# Shaping a minibinder against an amidotransferase subunit

A protein surface that mixes nonpolar side chains, exposed backbone and lysines sets a binder a chemical problem: it must cover the greasy parts without crowding them or stranding polar groups. Here such a surface belonged to aspartyl/glutamyl-tRNA(Asn/Gln) amidotransferase subunit B from an unclassified Caudoviricetes virus, possibly a single domain of it. All structures were computer models, and the effects on binding were predicted from them, not measured.

Target sequence: MEEGELTGGLPIYSDVEYLSKVPGMEPACKLIEESDLIYTINRLIVDNPDKTKLAKDKPMLAGWFIGQVMKEYGGKPDPTRVTTLVQRYLFGEKK

Starting 92-residue minibinder: GEDDRREREELKAALKKILKEFKRIVASESEDAKAEFKRILKKAIEEYGKDGNEVTQGFVDFLKAIYDSLERNNLRALIDFLEKFLKRTFDA

Modelled complex:
């Protein structure tokens, strides 16, 4: 049971707010939701149409997208999960 | 083209070799298994990081992400994941 708010005494929102000013998101990995990763992945796809098109011919280019997501999140997300999500949204495989 | 097919086959073979070595290390029940995985990944990262090709750099970026996750991951689960990744990336 997660009590994730400052009003409840849990540091979830304050940690996120605080970490926006401090590089290296200290256990903020536990606060990075799948929806945040999905949003970032889709933004990268939309922002890089040529790379997205090329990735359909050369699927190992997914590695570039994986690397960008890891970099944006300070290396904290689980790269096996990031990889799964990147392949799902880049290549059109859902669920 | 032929260059694209050769490139794809080369990267597929490289990942297959890495995966084969990972399976051997786990089967040997080495207490240094994570260190051995790191050595194999670092060698591949260095070897393929010399190429200027976007696709090869994507491969290197993927290996770096796996390298950084080794302390957090179950090695048998990582092998299962890599088998799935290999099929999706090169057999699709």
């Amino acid at each position: 049971m997660e009590e994730g708010e400052l009003t409840g005494g849990l540091p979830i929102y304050s940690d996120v707010e605080y970490l926006s000013k401090v590089p290296g998101m200290e256990p903020a990995c536990k606060l990075i939701e799948e929806s945040d990763l999905i949003y970032t992945i889709n933004r990268l796809i939309v922002d890089n149409p040529d790379k997205t098109k090329l990735a359909k011919d050369k699927p190992m280019l997914a590695g570039w997208f994986i690397g960008q997501v890891m970099k944006e999140y300070g290396g904290k997300p689980d790269p096996t999960r990031v990889t799964t999500l990147v392949q799902r949204y880049l290549f059109g495989e859902k669920k | 083209g032929e260059d694209d097919r050769r490139e794809r086959e080369e990267l597929k073979a490289a990942l297959k070799k890495i995966l084969k070595e990972f399976k051997r290390i786990v089967a040997s029940e080495s207490e240094d298994a994570k260190a051995e995985f790191k050595r194999i990944l670092k060698k591949a990262i260095e070897e393929y990081g010399k190429d200027g090709n976007e696709v090869t750099q994507g491969f290197v970026d993927f290996l770096k992400a796996i390298y950084d996750s080794l302390e957090r991951n179950n090695l048998r689960a990582l092998i299962d994941f890599l088998e799935k990744f290999l099929k999706r990336t090169f057999d699709a």

The starting binder used helices 1, 3 and 4. Its Leu11, Phe59, Phe62, Phe85, Thr89 and Phe90 gathered around target Met60, while its Asp4 and Glu54 formed salt bridges with target Lys58 and Lys51, respectively. Each candidate was made from the running best and compared with it.

## Helix 3 and the surface around target Pro79

S69M, in helix 3, came out far behind in the prediction. Binder Ser69 had rested against target Pro79, and with methionine no reliable pose was found. The longer side chain probably needed more room than this close approach offered.

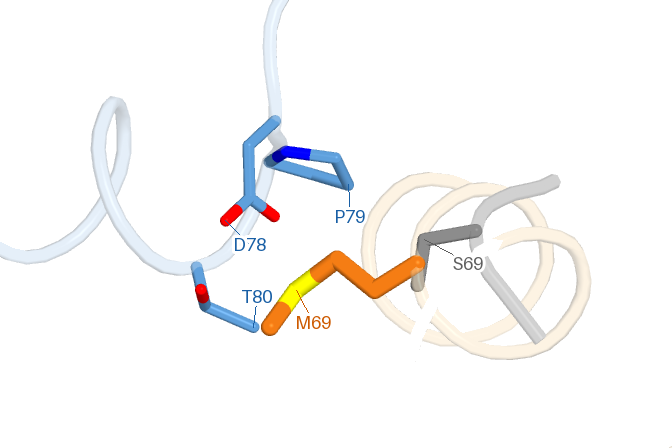
S69M overlaid on the earlier pose near target Asp78, Pro79 and Thr80, with the old side chain gray, the new one orange and target residues blue. Dashes in these pictures mark polar contacts in a single prediction; the discussion ignores those that don't recur across predictions.

V55F+F62K was predicted to be strongly deleterious. In helix 3, binder Val55 had touched target Lys58, and binder Phe62 had touched target Met60. The candidate could not be placed with confidence. Added bulk at 55 or a charge in the nonpolar cluster could each have been responsible.

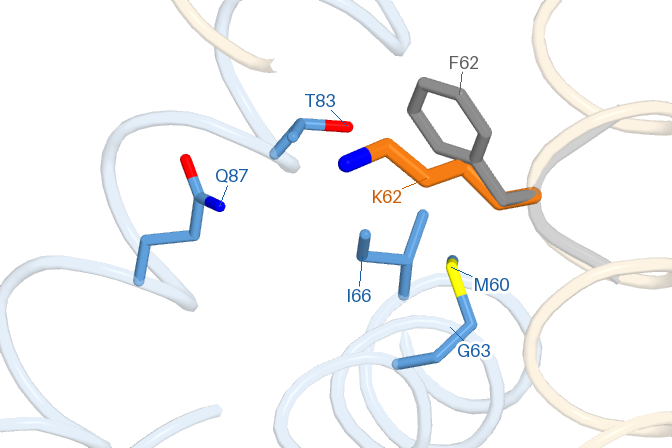
F62K overlaid on the earlier pose, with target Met60, Gly63 and Ile66.

L78R, in helix 4, came out behind in the prediction. Binder Leu78 had made no consistent contact with the target, whereas arginine formed a salt bridge with target Asp78. The new contact did not explain the result, though exposed ion pairs often gain little over their interactions with water.

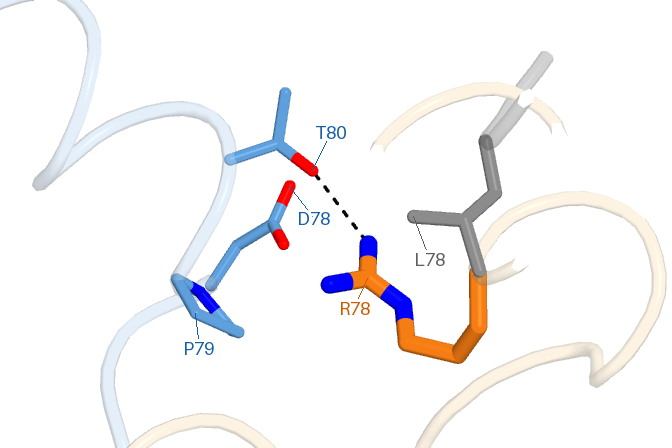
L78R beside target Asp78, Pro79 and Thr80.

For D68L, the predicted effect was neutral. Binder Asp68, in helix 3, had no lasting partner on the target, and leucine only grazed target Met70 and Pro79, probably burying too little surface to matter. The starting design remained the running best.

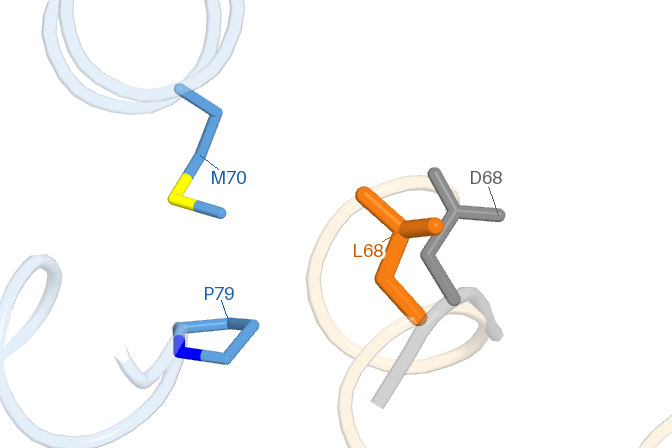
D68L near target Met70 and Pro79.

## The face around target Trp64 and Met60

D61E, in helix 3, came out ahead in the prediction. Binder Asp61 had merely brushed target Gly63 and Trp64. Glutamate, longer by one methylene, lay against that tryptophan and formed a salt bridge with target Lys71. The extra reach apparently suited the site, and the swap was carried forward.

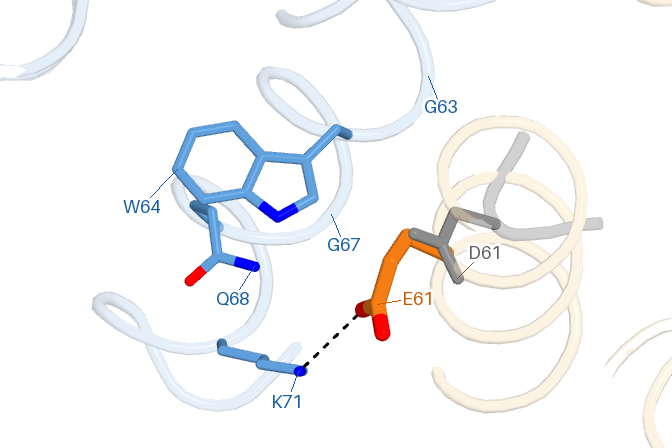
D61E with target Gly63, Trp64 and Lys71.

The prediction put G58I far behind. Binder Gly58, in helix 3, had lightly touched target Met60, Leu61, Gly63 and Trp64, and isoleucine left the complex without a dependable pose. Having no side chain, glycine probably let the helix approach more closely than a branched residue could.

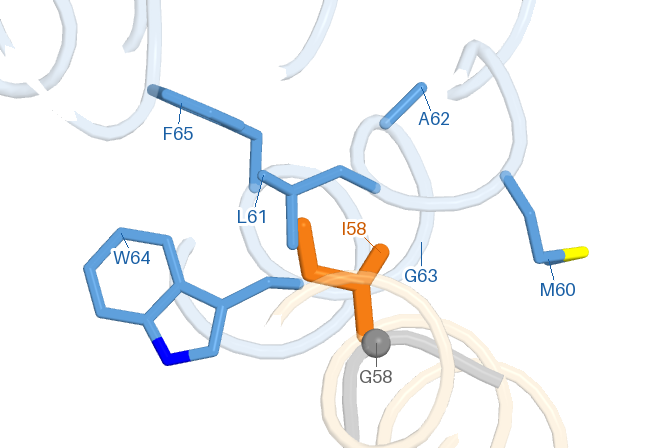
G58I overlaid on the earlier pose, with target Met60, Leu61, Gly63 and Trp64.

E61Y was predicted to be highly deleterious. The binder's tyrosine kept contact with target Trp64 and added target Gly67, but gave up the salt bridge to target Lys71. Either that loss or a poor fit of the rigid ring might have contributed.

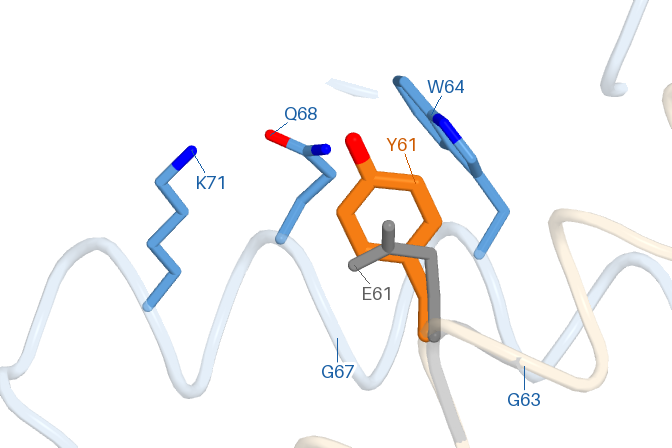
E61Y among target Trp64, Gly67 and Lys71.

V55I also fell far behind in the prediction. Isoleucine retained valine's contact with target Lys58 and reached target Met60. Elsewhere, however, binder Asp4 and Glu7 lost interactions with target Lys58, and binder Ile66 lost target Pro79. Even one extra carbon may have shifted the binder's seating, consistent with the earlier candidate containing Phe55.

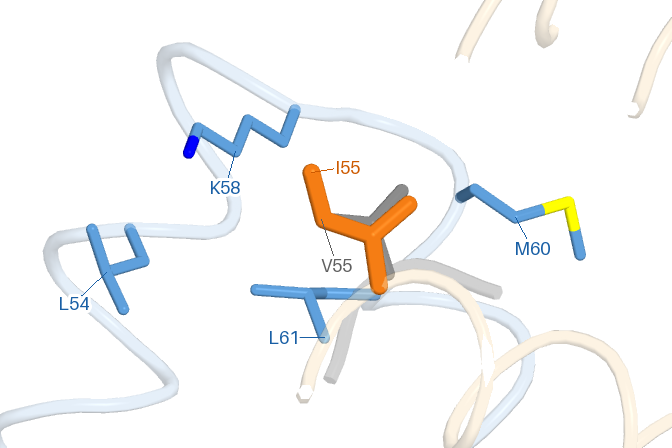
V55I beside target Lys58 and Met60.

D4W+F62R proved strongly deleterious in the prediction. Binder Asp4, in helix 1, had paired with target Lys58, while binder Phe62 had covered target Met60 and Ile66. No trustworthy pose emerged. Both candidates with a positive charge at 62 fared badly, but each carried another swap, so the blame could not be assigned.

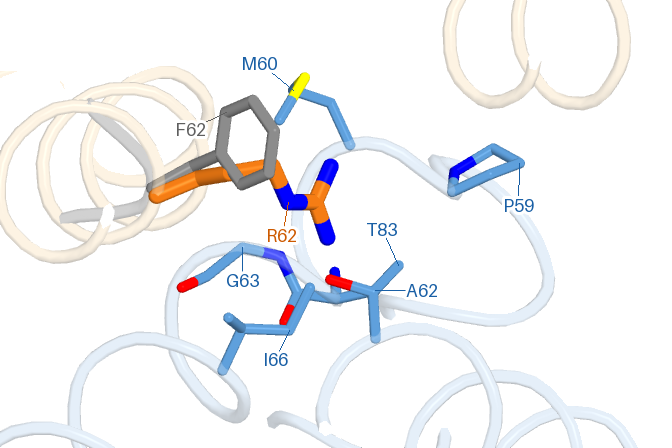
F62R overlaid on the earlier pose, with target Met60, Gly63 and Ile66.

## Helix 4 and the adjoining loop

F85L came out far behind in the prediction. Binder Phe85, in helix 4, had spanned target Met60 and Thr83, and the leucine candidate had no convincing pose. Nonpolar character alone seemed insufficient, suggesting that the ring's size and flat shape mattered.

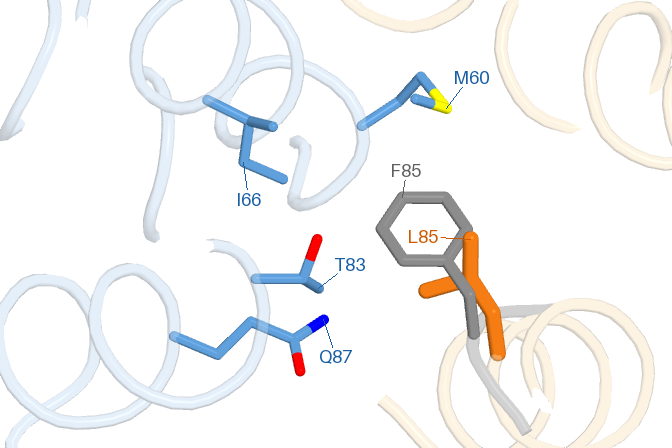
F85L overlaid on the earlier pose, with target Met60, Ile66 and Thr83.

F81M, also in helix 4, was predicted to be beneficial. Binder Phe81 had leaned on target Thr80 and Thr83; methionine instead met target Pro79, with a backbone hydrogen bond to target Thr80. Binder Leu15 gained contact with target Met60 and binder Ala65 with target Ile66, although binder Arg72 approached the like-charged target Lys76. Binder Asp4 and Glu7 lost interactions with target Lys58, and binder Phe62 left target Met60. The flexible chain may have let the binder settle differently, and this candidate became the running best.

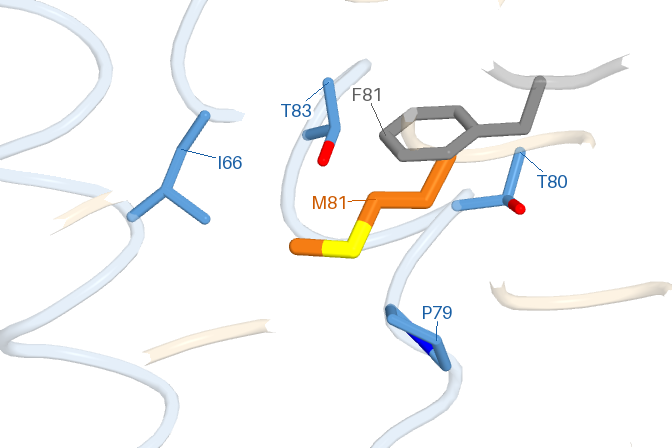
F81M with target Pro79, Thr80 and Thr83.

N73L+F90M trailed by a wide margin in the prediction. Binder Asn73, in the loop after helix 3, had hydrogen-bonded to the backbone of target Gly75 and Pro77. Leucine kept its contact with target Pro79 but could not make those bonds. In helix 4, Met90 lost the contact that binder Phe90 had made with target Met60. Either loss could have been costly, despite new bonds from binder Arg72 to the backbone of target Gly75 and Lys76.

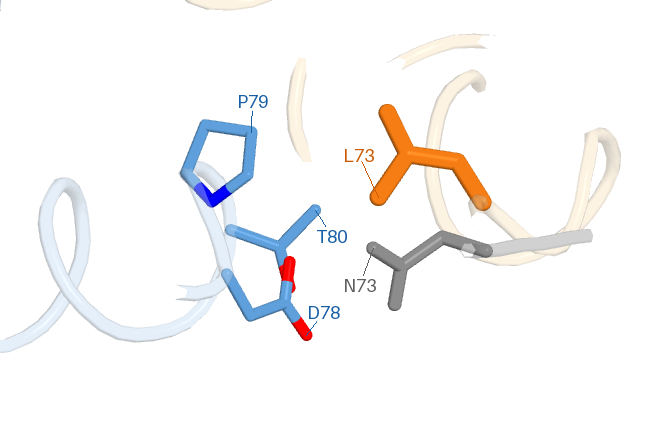
N73L near target Asp78, Pro79 and Thr80, with the old binder overlaid on the new pose.

## Contacts with target Trp64 and Lys58

E61M was predicted to be neutral and was not retained. In the running best, binder Glu61 still lay against target Trp64 but no longer showed the salt bridge. Methionine touched target Trp64, Gly67 and Gln68. Taken with aspartate and tyrosine, this suggested that a long, flexible side chain mattered more here than charge.

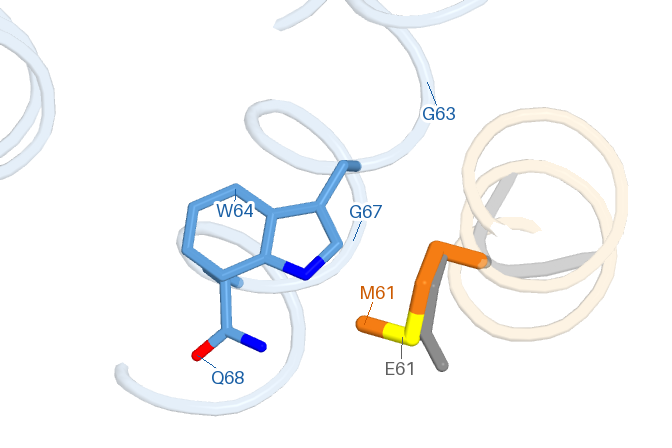
E61M with target Trp64, Gly67 and Gln68.

D4E came out level in the prediction. Binder Asp4 by now only skimmed target Lys58, and glutamate restored a salt bridge, while binder Gln57 gained a hydrogen bond to target Lys51. These probably exposed contacts brought no clear advantage, so Asp4 stayed.

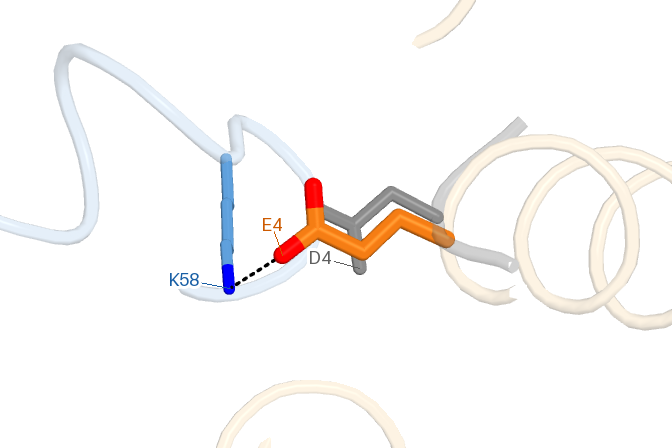
D4E beside target Lys58.

## The patch between target Met60 and Thr83

F85Q was predicted to be severely deleterious. In the running best, binder Phe85 covered target Met60, Ala62, Gly63, Ile66 and Thr83. Glutamine exchanged all of this for a hydrogen bond to target Gln87, apparently poor compensation for the lost nonpolar burial.

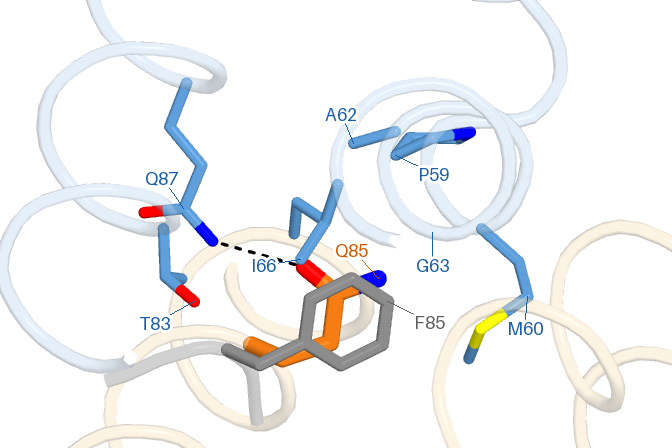
F85Q with target Met60, Ile66, Thr83 and Gln87.

The prediction likewise left F85D far behind, and no pose could be assigned with confidence. Aspartate removed the binder's ring and would have brought a charge to a largely nonpolar patch. Leucine, glutamine and aspartate thus all pointed to a need for broad hydrophobic cover.

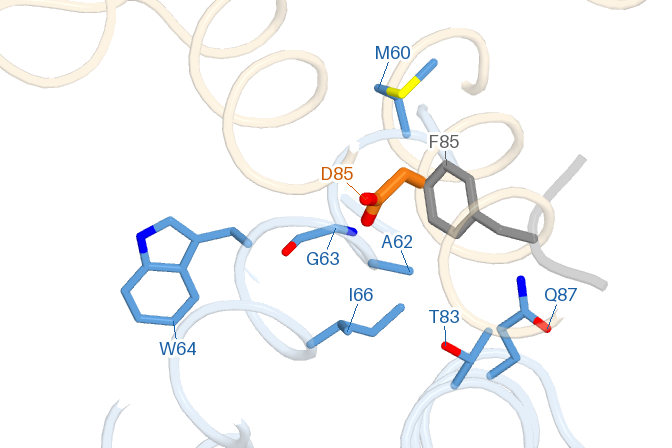
F85D overlaid on the earlier pose, with target Met60, Ile66 and Thr83.

## The target's Gly75 loop and the Met60 cluster

L15F+R72Q came out behind in the prediction. Binder Phe15, in helix 1, touched target Met60 as leucine had. Binder Gln72, in helix 3, kept arginine's contacts with target Gly75 and Lys76 while removing the like-charge pairing. Binder Arg88 lost its bond to the backbone of target Gly92, but the contacts offered no clear explanation, and neither swap was tested alone.

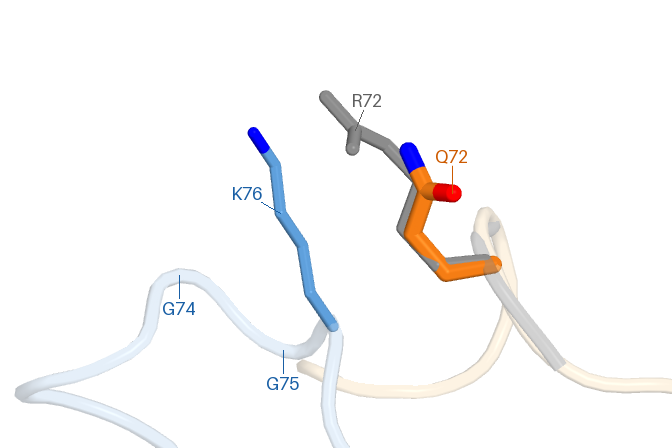
R72Q beside target Gly74, Gly75 and Lys76.

S69A+N73H was predicted to be beneficial. Binder Ala69 stayed against target Pro79, fitting the idea that this position needed a small residue. Binder His73 preserved asparagine's contact with target Pro79 and its bonds to the backbone of target Gly75 and Pro77, and added one to the backbone of target Lys76. Binder Ala77 lost a backbone hydrogen bond with target Thr80. A better match to the target loop was plausible, though neither swap could be credited separately. Both were carried forward.

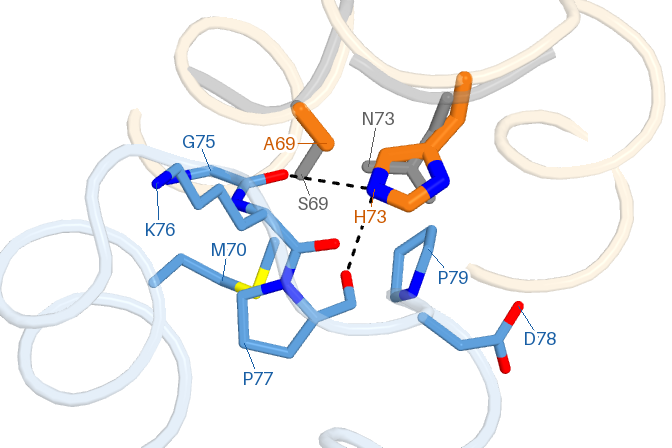
S69A+N73H with target Gly75, Lys76, Pro77 and Pro79.

F59H landed far behind in the prediction. Binder Phe59, in helix 3, had pressed against target Met60, and histidine yielded no reliable pose. Its smaller, more polar ring probably suited the nonpolar cluster poorly.

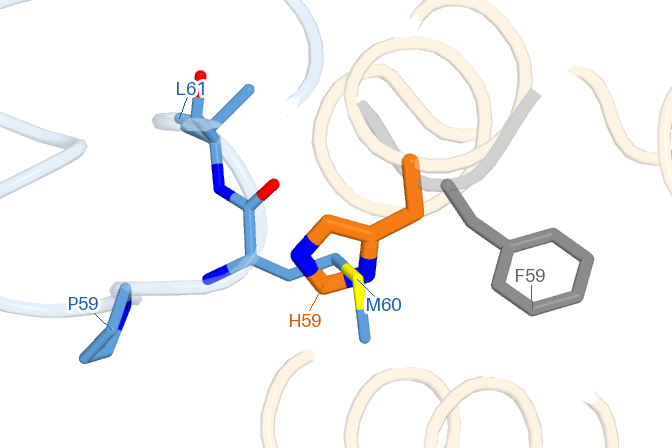
F59H overlaid on the earlier pose, with target Pro59, Met60 and Leu61.

## The resulting interface

The best design carried D61E+S69A+N73H+F81M. It came out far ahead of the starting design in the prediction, with a confidently modelled interface.

Final sequence: GEDDRREREELKAALKKILKEFKRIVASESEDAKAEFKRILKKAIEEYGKDGNEVTQGFVEFLKAIYDALERHNLRALIDMLEKFLKRTFDA

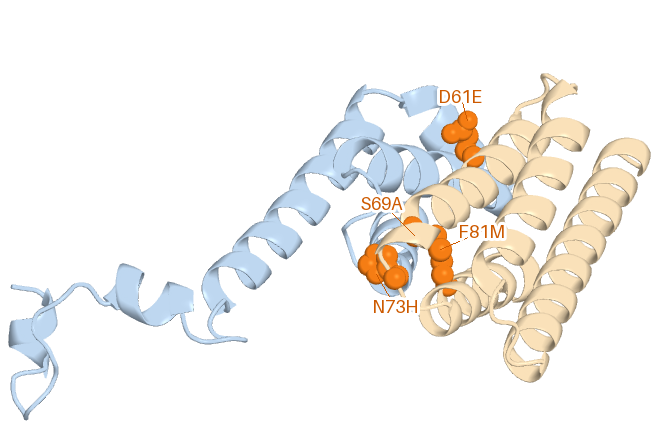
The final complex, with the target pale blue, the binder pale orange and the side chains that differ from the start shown as orange spheres.

The predictions favored a hydrophobic enclosure for target Met60, with phenylalanine at binder positions 59 and 85. Binder Phe90 and the neighboring Phe62 also appeared worth keeping, although they were changed only in pairs. Close approaches favored small binder residues: glycine at 58, valine at 55, and alanine or serine at 69.

Flexible chains were preferred at binder position 61, where glutamate or methionine reached target Trp64, and at 81, where methionine met target Pro79. Both binder residues that hydrogen-bonded to the target loop backbone from position 73, asparagine and histidine, belonged to favored designs.

The predictions argued against adding bulk at tight contacts, putting polar or charged groups into the Met60 cluster, or counting on an extra peripheral salt bridge to strengthen binding.